The target is a YCII-related domain-containing protein from Actinomycetes: MPFFAVHYTYSEATVPGRDTHRPRHRAWLADQLTAGALVTSGPYTDGSGALLLFRAESAEELRALLADDPFAREQLIDAVRIDEWLPVLGAFTD

The starting antibody Fv, with VH and VL each numbered sequentially: VH: QVQLVQSGAEVKKPGASVKVSCKASGYTSSRDVNHWVRQAPGQGLEWMGYISMKFGETKYHQNFKDRVTMTRDTSISTAYMELSRLRSDDTAVYYCARQEIGSSDYEKKIYWGQGTTVTVSS VL: DIVMSQSPSSLSASVGDRVTITCKSSQSLDDEFGGDDLLAWYQQKPGKSPKLLIYWVSTLKSGVPDRFSGSGSGTDFTLTISSLQPEDFATYYCQQQFEEYTFGQGTKLEIK

Here is the predicted structure of the unmutated complex.
């Protein structure tokens, strides 16, 4: 099943909204991790966005899933980029 | 309405294995997670592990990882839990619980089966 | 793995009393980025499947009376019943959902 690198872009304008909705966003991420769709995630240390590594059958399926993110529902993400990703060395190469 | 129906009661001898099934009917998402939880007579709830219905990925509690196998058949929305090398202290009610994924933003959805009694005695 | 410890193991109370049950985790349920939002409380009556009362520490499941409330953070969590009713006679379990979904050992609430 393909891997996808998902890049969220944030702005400072959405900091209050993201602070308010972070508990639900975190709960949603934990559910995706438990279900096996999410591999790992974390914010960039400069606050400019986040990286989320997913498994999905297609980018279309993944876009539908990402629409349920509380941050997406509350329009707190300035941009979303989805890149299909192939692990070559290290984890997930087996 | 969503219902989880588990297989019937089992009586087993020490050293045997048991396989319990849990079939969902009604609405379920393709990304459901199926948990297994047991409860010995007069005791508390003990989480055993889960299986992802879509991906088949499992996580087992350390106490069971050597003896439990969780599987699923997505075509009939059924999860299975097999516990091997049974001992008398495995006598318990075994519950399945199906956690719905992808619709939880407004309310967490979890559905419980009726429980399956497994009795291990010589 | 995360061990959940409940206190007390059993409790006798009268209808109308305020009841408090505590739950401690062996490690913080906070992540570095969002807090302790993955703690649930269940109610179980004899012969019945568990019933979810509270999730995300303090969020009431729909249909659960508002006399139930949850609070806490980090390692320390509390379930409160503000005015005990006869139907609240049950065993209560906390469950961490941060890693491996483990339950506390339970608190049996009996009517005095």
């Amino acid at each position: 099943m393909p891997f996808f690198a998902v890049h969220y872009t944030y702005s400072e304008a959405t900091v209050p909204g993201r602070d308010t909705h972070r508990p639900r966003h975190r709960a949603w991420l934990a559910d995706q991790l438990t279900a096996g769709a999410l591999v790992t995630s974390g914010p960039y240390t400069d606050g400019s966005g986040a990286l989320l590594l997913f498994r999905a059958e297609s980018a279309e399926e993944l876009r539908a899933l990402l629409a349920d993110d509380p941050f997406a529902r509350e329009q707190l993400i300035d941009a979303v980029r989805i890149d299909e990703w192939l692990p070559v060395l290290g984890a997930f190469t087996d | 309405q969503v219902q989880l129906v588990q297989s019937g009661a089992e009586v087993k001898k020490p050293g045997a294995s048991v396989k319990v099934s849990c079939k969902a009917s009604g609405y379920t998402s393709s990304r459901d997670v199926n948990h297994w939880v047991r409860q010995a007579p007069g005791q508390g709830l003990e989480w055993m592990g889960y299986i992802s219905m879509k991906f088949g990925e499992t996580k087992y509690h350390q106490n069971f990882k050597d003896r439990v196998t969780m599987t699923r058949d997505t075509s009939i929305s059924t999860a299975y839990m097999e516990l091997s090398r049974l001992r008398s202290d495995d006598t318990a009610v075994y519950y399945c619980a199906r956690q719905e994924i992808g619709s939880s933003d407004y309310e967490k959805k979890i559905y419980w089966g009726q429980g399956t009694t497994v009795t291990v005695s010589s | 793995d995360i061990v959940m410890s409940q206190s007390p193991s059993s409790l006798s109370a009268s209808v109308g009393d305020r009841v408090t049950i505590t739950c401690k985790s062996s490690q913080s349920l906070d992540d570095e980025f969002g807090g302790d939002d993955l703690l649930a409380w269940y109610q179980q009556k004899p012969g019945k499947s568990p019933k979810l009362l509270i999730y995300w520490v303090s969020t009431l499941k729909s249909g659960v009376p508002d006399r139930f409330s949850g609070s806490g953070s980090g390692t320390d969590f509390t379930l409160t019943i503000s005015s005990l009713q006869p139907e609240d006679f049950a065993t209560y379990y906390c469950q961490q959902q941060f890693e491996e979904y483990t339950f506390g050992q339970g608190t049996k609430l009996e009517i005095k």

All structures and binding effects described here are predictions, not measurements.

The first variant changes F to S at VH position 55 and S to I at VH 104. Its predicted interaction is far weaker than that of the starting template. VH F55 lies against target M1, G36 and A37, while VH S104 has no steady partner. The variant cannot be placed reliably; losing the aromatic ring is a plausible cause, but the changes are not separated.

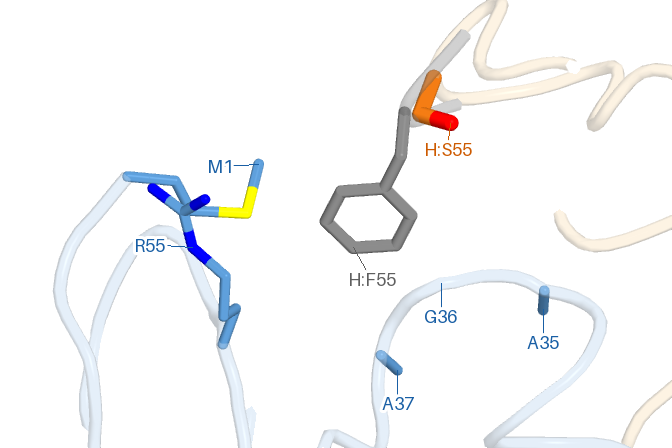
F to S at VH 55 near target M1, G36 and A37, with the old side chain gray, the new orange and target residues blue. Throughout, dashed lines are the polar contacts of just the one model drawn; some don't hold up in repeat predictions, and the text doesn't count them.

The predicted outcome of I to A at VH position 101 and K to R at VH 108 is a gain in binding. Alanine keeps contact with target D31 but gives up A35, and arginine preserves the salt bridge to D31. The VH G102 backbone replaces VH Q99 in hydrogen bonding to that aspartate, and VH Y106 gains a hydrogen bond to target E74. This variant becomes the template.

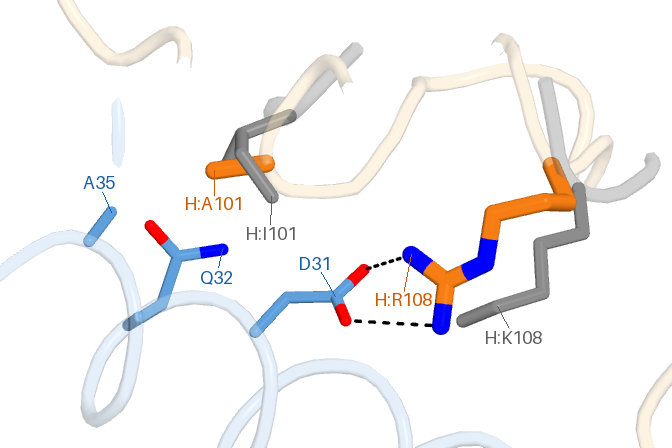
I to A at VH 101 and K to R at VH 108, beside target D31, Q32 and A35.

With A changed back to I at VH position 101, the target is predicted to be engaged worse than by the template. Contact with target A35 returns, but the hydrogen bonds from VH G102 and Y106 disappear. In this setting, the smaller residue seems to let the loop settle better, so alanine stays.

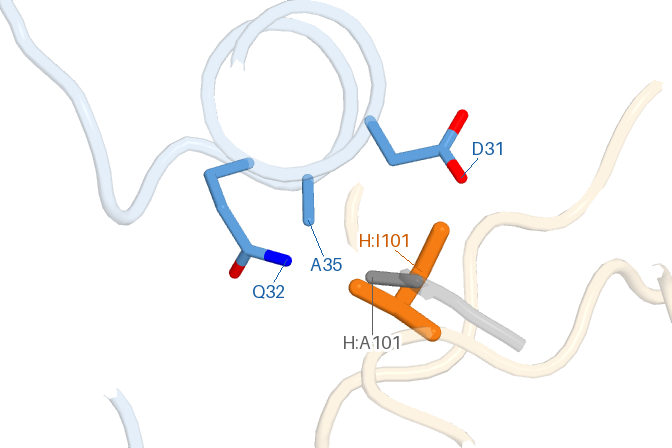
A to I at VH 101, beside target D31, Q32 and A35.

Changing S to Y at VH position 52 greatly weakens the modelled interaction. Serine sits against target A35 and hydrogen bonds to its backbone. The variant has no dependable bound structure, probably because a bulky ring cannot fit where a small hydroxyl approaches so closely.

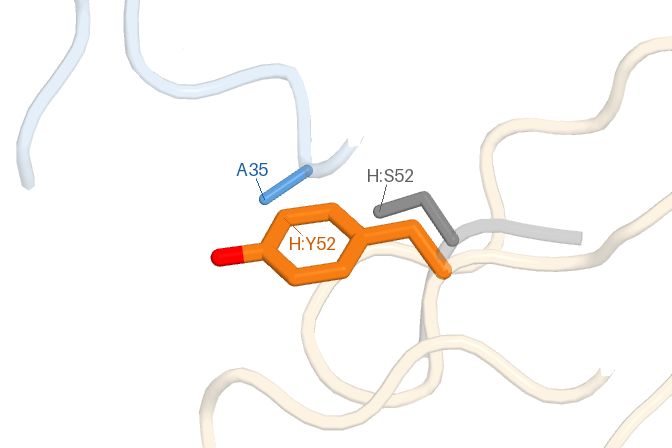
S to Y at VH 52, beside target A35.

The computed outcome of Y to L at VH position 50 is no real change in binding. Tyrosine rests against target T34, which leucine only grazes, so this ring appears dispensable. The template keeps tyrosine.

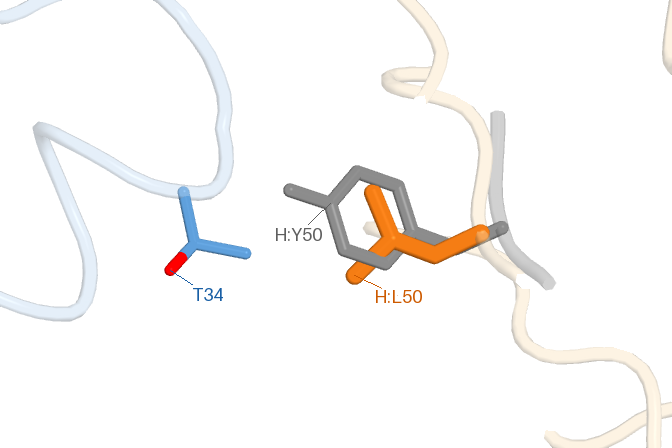
Y to L at VH 50, beside target T34.

With R to S at VH position 31, R to E at VH 108 and G to F at VL 35, predicted engagement is worse. VH 31 loses its salt bridge to target E61 and its contact with L65, while VH E108 puts a negative charge beside target D31. VL F35 reaches target R26 and A30, but the salt bridge from VL D31 to R26 breaks. The disrupted charge pairing likely outweighs the added packing.

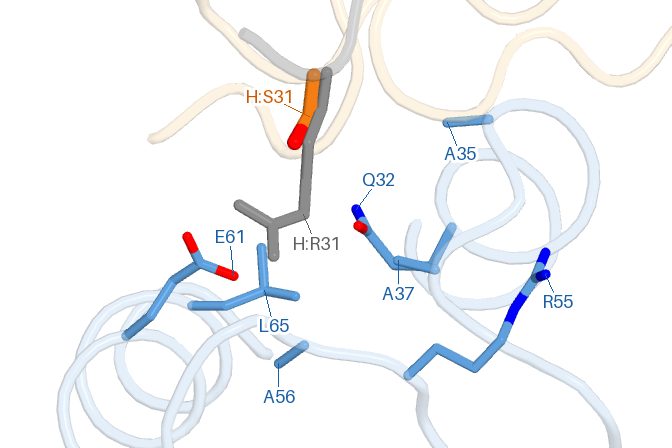
R to S at VH 31, near target E61 and L65.

The variant with E to V at VH position 57, D to S at VL 30 and D to L at VL 37 gains predicted strength over the template. VH 57 trades a salt bridge with target R55 for contact with G36, and VL 30 still has no steady partner. VL L37 settles against target P23 and R24, where aspartate made no lasting contact.

Nearby, VL F33 meets target P43 and VL L38 meets target A27, although VH A101, S104 and Y106 lose some contacts. Broader nonpolar packing by VL may explain the gain, and all three changes carry forward.

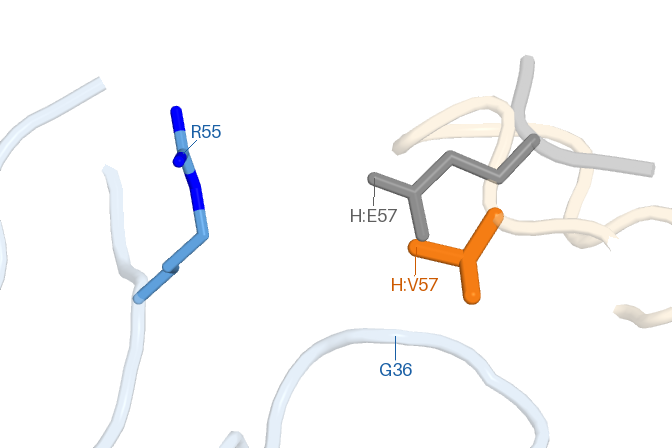
E to V at VH 57, near target G36 and R55.

The expected outcome of K to Y at VH position 54, D to P at VL 31 and G to F at VL 35 is a large loss of binding. Tyrosine contacts target M1 and hydrogen bonds to E57, but gives up lysine's salt bridges with target E57 and E61. Proline removes the bridge to target R26, against which VL F35 now lies. VL F33, D36 and L37 also lose packing, and new contacts elsewhere apparently fail to compensate.

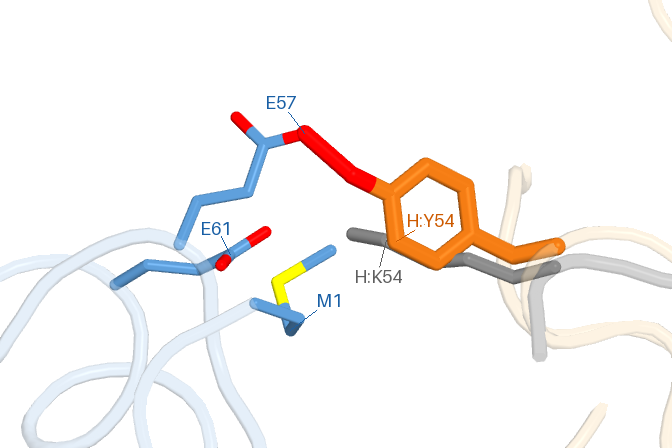
K to Y at VH 54, near target M1, E57 and E61.

With S to T at VH position 104, the modelled target is engaged about as well as before. Serine skims target D68 and R73, and threonine skims only R73, suggesting a peripheral position where an extra methyl matters little. The template is unchanged.

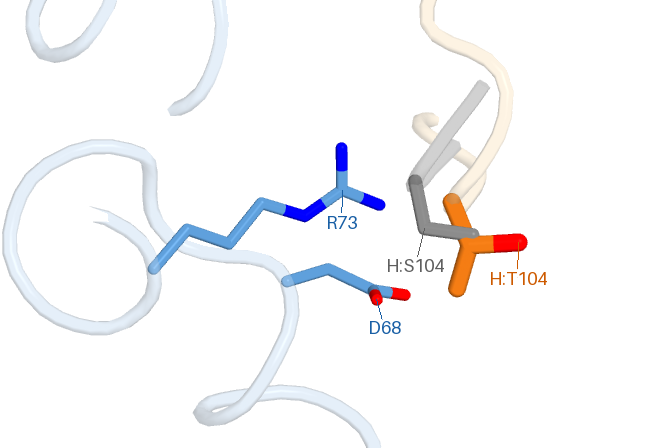
S to T at VH 104, near target D68 and R73.

Changing A to I at VH position 101 in the current template strengthens the predicted interaction. Alanine now only brushes target D31, Q32 and A35, whereas isoleucine fits against D31 and A35. The same change earlier cost hydrogen bonds, but here none are lost. Its value therefore seems to depend on how the rest of the interface sits. Isoleucine joins the template.

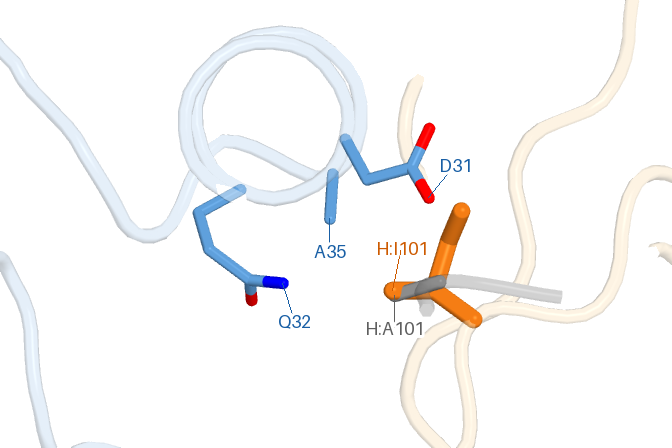
A to I at VH 101, with target D31, Q32 and A35.

The predicted outcome of Y to S at VH position 50 and F to M at VL 98 is a loss of binding. Serine hardly reaches target T34, methionine loses a faint contact with target R26, and VL D36 leaves target P23. Since leucine at VH 50 also loosened the T34 contact without penalty, that contact alone is an unlikely explanation.

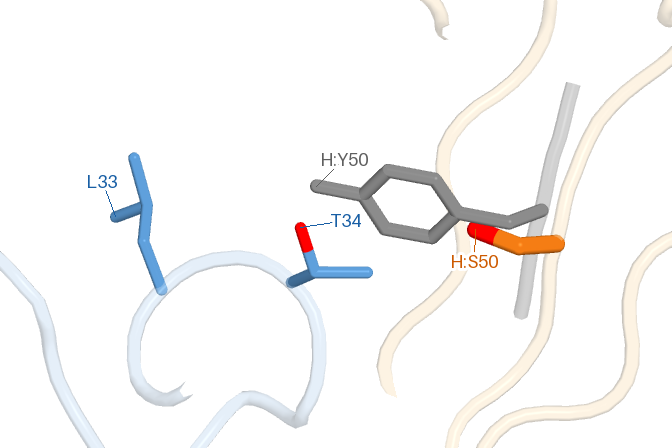
Y to S at VH 50, near target L33 and T34.

With L to N at VL position 37 and E to G at VL 99, computed engagement is far worse. Asparagine loses leucine's hold on target P23 and R24, while neither residue at VL 99 makes steady contact. A polar amide probably suits the proline ring and arginine's hydrocarbon stem poorly, though glycine could also loosen its own loop.

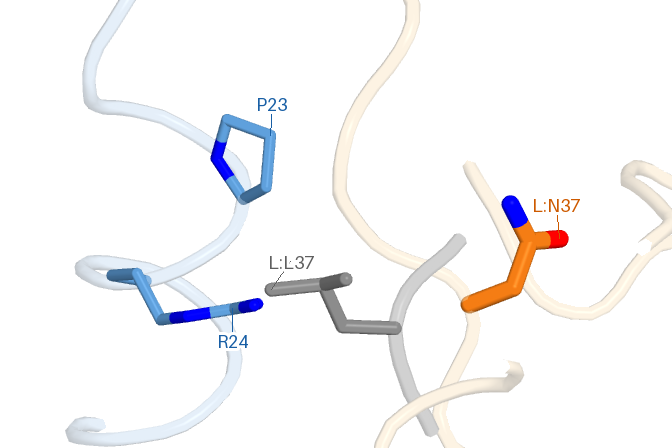
L to N at VL 37, near target P23 and R24.

The variant with F to Y at VH position 55, G to F at VL 35 and L to D at VL 37 loses predicted strength. Tyrosine keeps the ring's contacts with target M1, G36, A37 and R55, which points toward the VL changes. VL D37 scarcely reaches target P23 and loses R24. VL F35 lies against target R26 and A30, but VL D31 again loses its salt bridge.

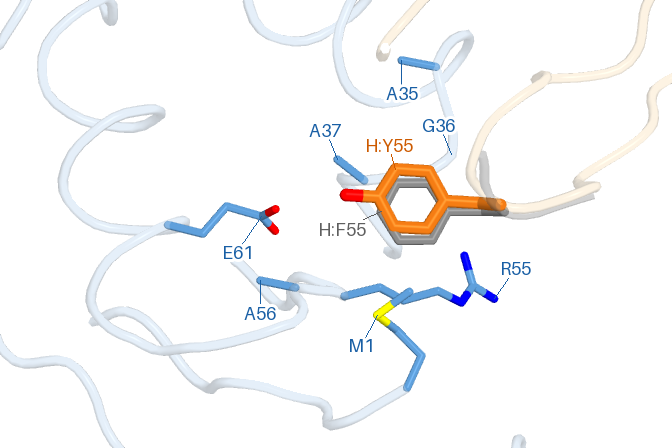
F to Y at VH 55, near target M1, G36, A37 and R55.

The modelled outcome of V to Q at VH position 57 and Y to N at VL 101 is a loss of binding. Glutamine only grazes target L33 and G36, where valine sat against G36. The shorter asparagine loses both tyrosine's hydrogen bond and its packing with target T34. Either change could be responsible.

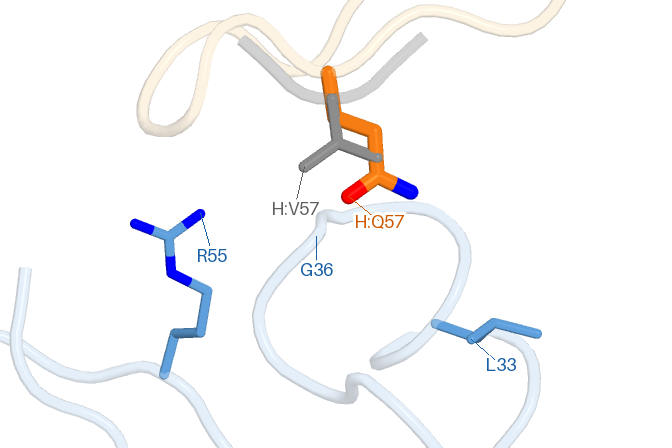
V to Q at VH 57, near target L33, G36 and R55.

With V to E at VH position 33, V to T at VH 57 and G to S at VL 34, the target is predicted to be engaged far worse. In the template, VH V33 covers target T34 and A35, VH V57 meets target G36, and the VL G34 backbone hydrogen bonds to target R26. No trustworthy arrangement emerges for the variant, so burial of a charge at VH 33 is only a plausible explanation.

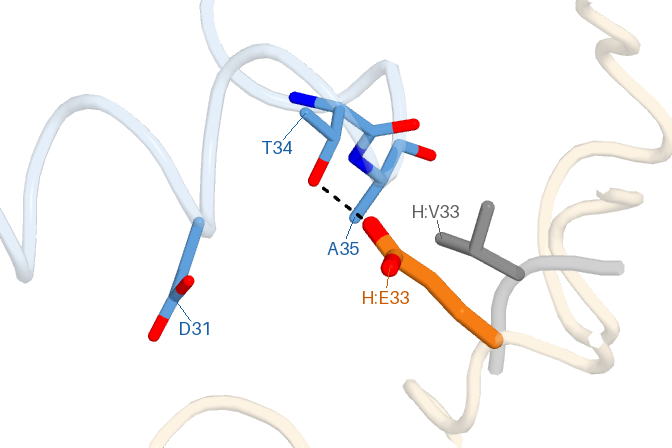
V to E at VH 33, near target D31, T34 and A35.

Changing G to N at VH position 102 weakens the computed interaction. Glycine has no steady contact in this template; asparagine lightly touches target L65 and D68, while VL D36 loses target P23. These contacts do not clearly explain the result, though the loop may need glycine's backbone freedom.

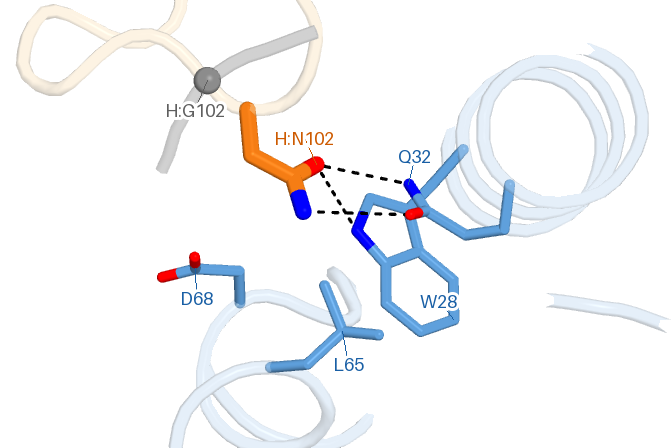
G to N at VH 102, near target L65 and D68.

The expected outcome of V to E at VH position 57, E to L at VL 32 and L to N at VL 37 is a large loss of binding. VH E57 restores the salt bridge to target R55, but VL 37 loses target P23 and R24, and VL 32 loses a marginal contact with target R22. VL F33 shifts from target P43 to R26 and A30, and the VL D31 salt bridge breaks. The recovered charge pair seems unable to offset this disruption.

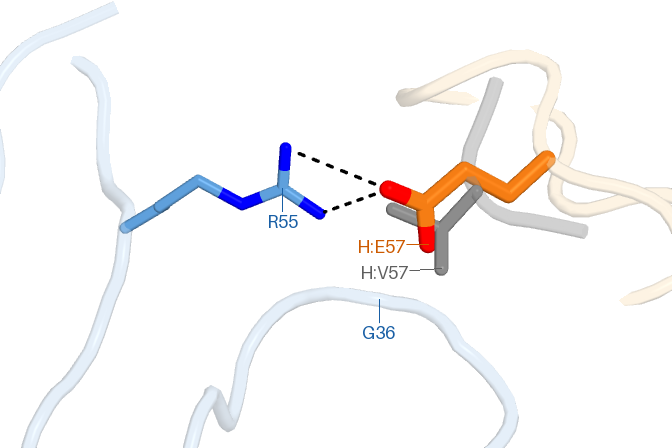
V to E at VH 57, near target G36 and R55.

With K to Y at VH position 54 alone, predicted engagement is worse than with the template. Tyrosine contacts target M1 and E57 and hydrogen bonds to the latter, but lysine's salt bridge to target E61 is gone. Positive charge appears to serve this acidic patch better than a larger neutral surface.

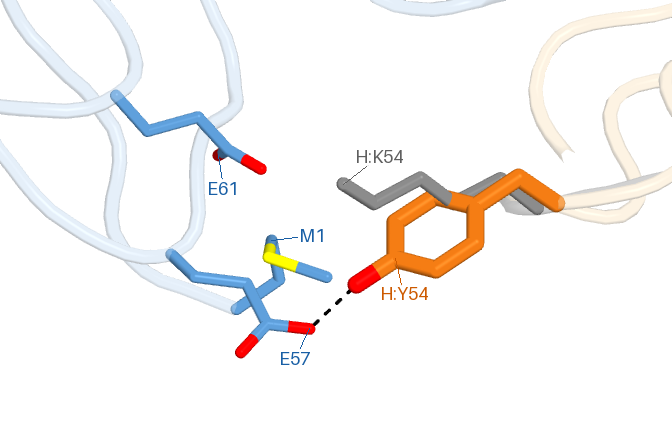
K to Y at VH 54, with target M1, E57 and E61.

The best design carries E to V at VH 57, K to R at VH 108, D to S at VL 30 and D to L at VL 37, with VH 101 back at its original isoleucine. Its interface is modelled with confidence, and it is predicted to bind far better than the start.

Its sequence is: VH: QVQLVQSGAEVKKPGASVKVSCKASGYTSSRDVNHWVRQAPGQGLEWMGYISMKFGVTKYHQNFKDRVTMTRDTSISTAYMELSRLRSDDTAVYYCARQEIGSSDYERKIYWGQGTTVTVSS VL: DIVMSQSPSSLSASVGDRVTITCKSSQSLSDEFGGDLLLAWYQQKPGKSPKLLIYWVSTLKSGVPDRFSGSGSGTDFTLTISSLQPEDFATYYCQQQFEEYTFGQGTKLEIK

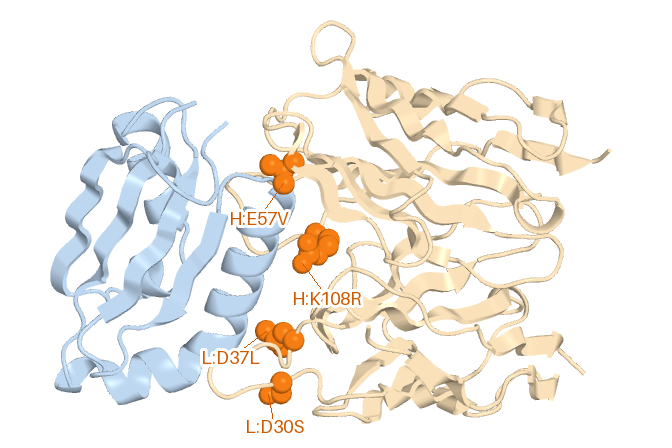
The final complex, with the target pale blue, the binder pale orange and side chains that differ from the start as orange spheres.

The predictions favor a close, mostly nonpolar fit around target T34 to A37: valine at VH 33 and 57, a small serine at VH 52, an aromatic ring at VH 55 and a hydrogen-bonding tyrosine at VL 101. Isoleucine at VH 101 helps in the final setting, though not in every one. A second patch, around target P23, R24 and A27, favors leucine at VL 37 alongside VL L38 and W56.

Around these patches, the predictions favor complementary charges: VH R31 and K54 facing target E61, VH R108 facing target D31, and VL D31 facing target R26. They tolerate leucine at VH 50 and threonine at VH 104, but disfavor tyrosine at VH 52 or 54 and asparagine at VH 102. On the less certain evidence of combined changes, they also argue against acidic residues at VH 33 or 108, phenylalanine at VL 35, and polar or charged replacements for leucine at VL 37.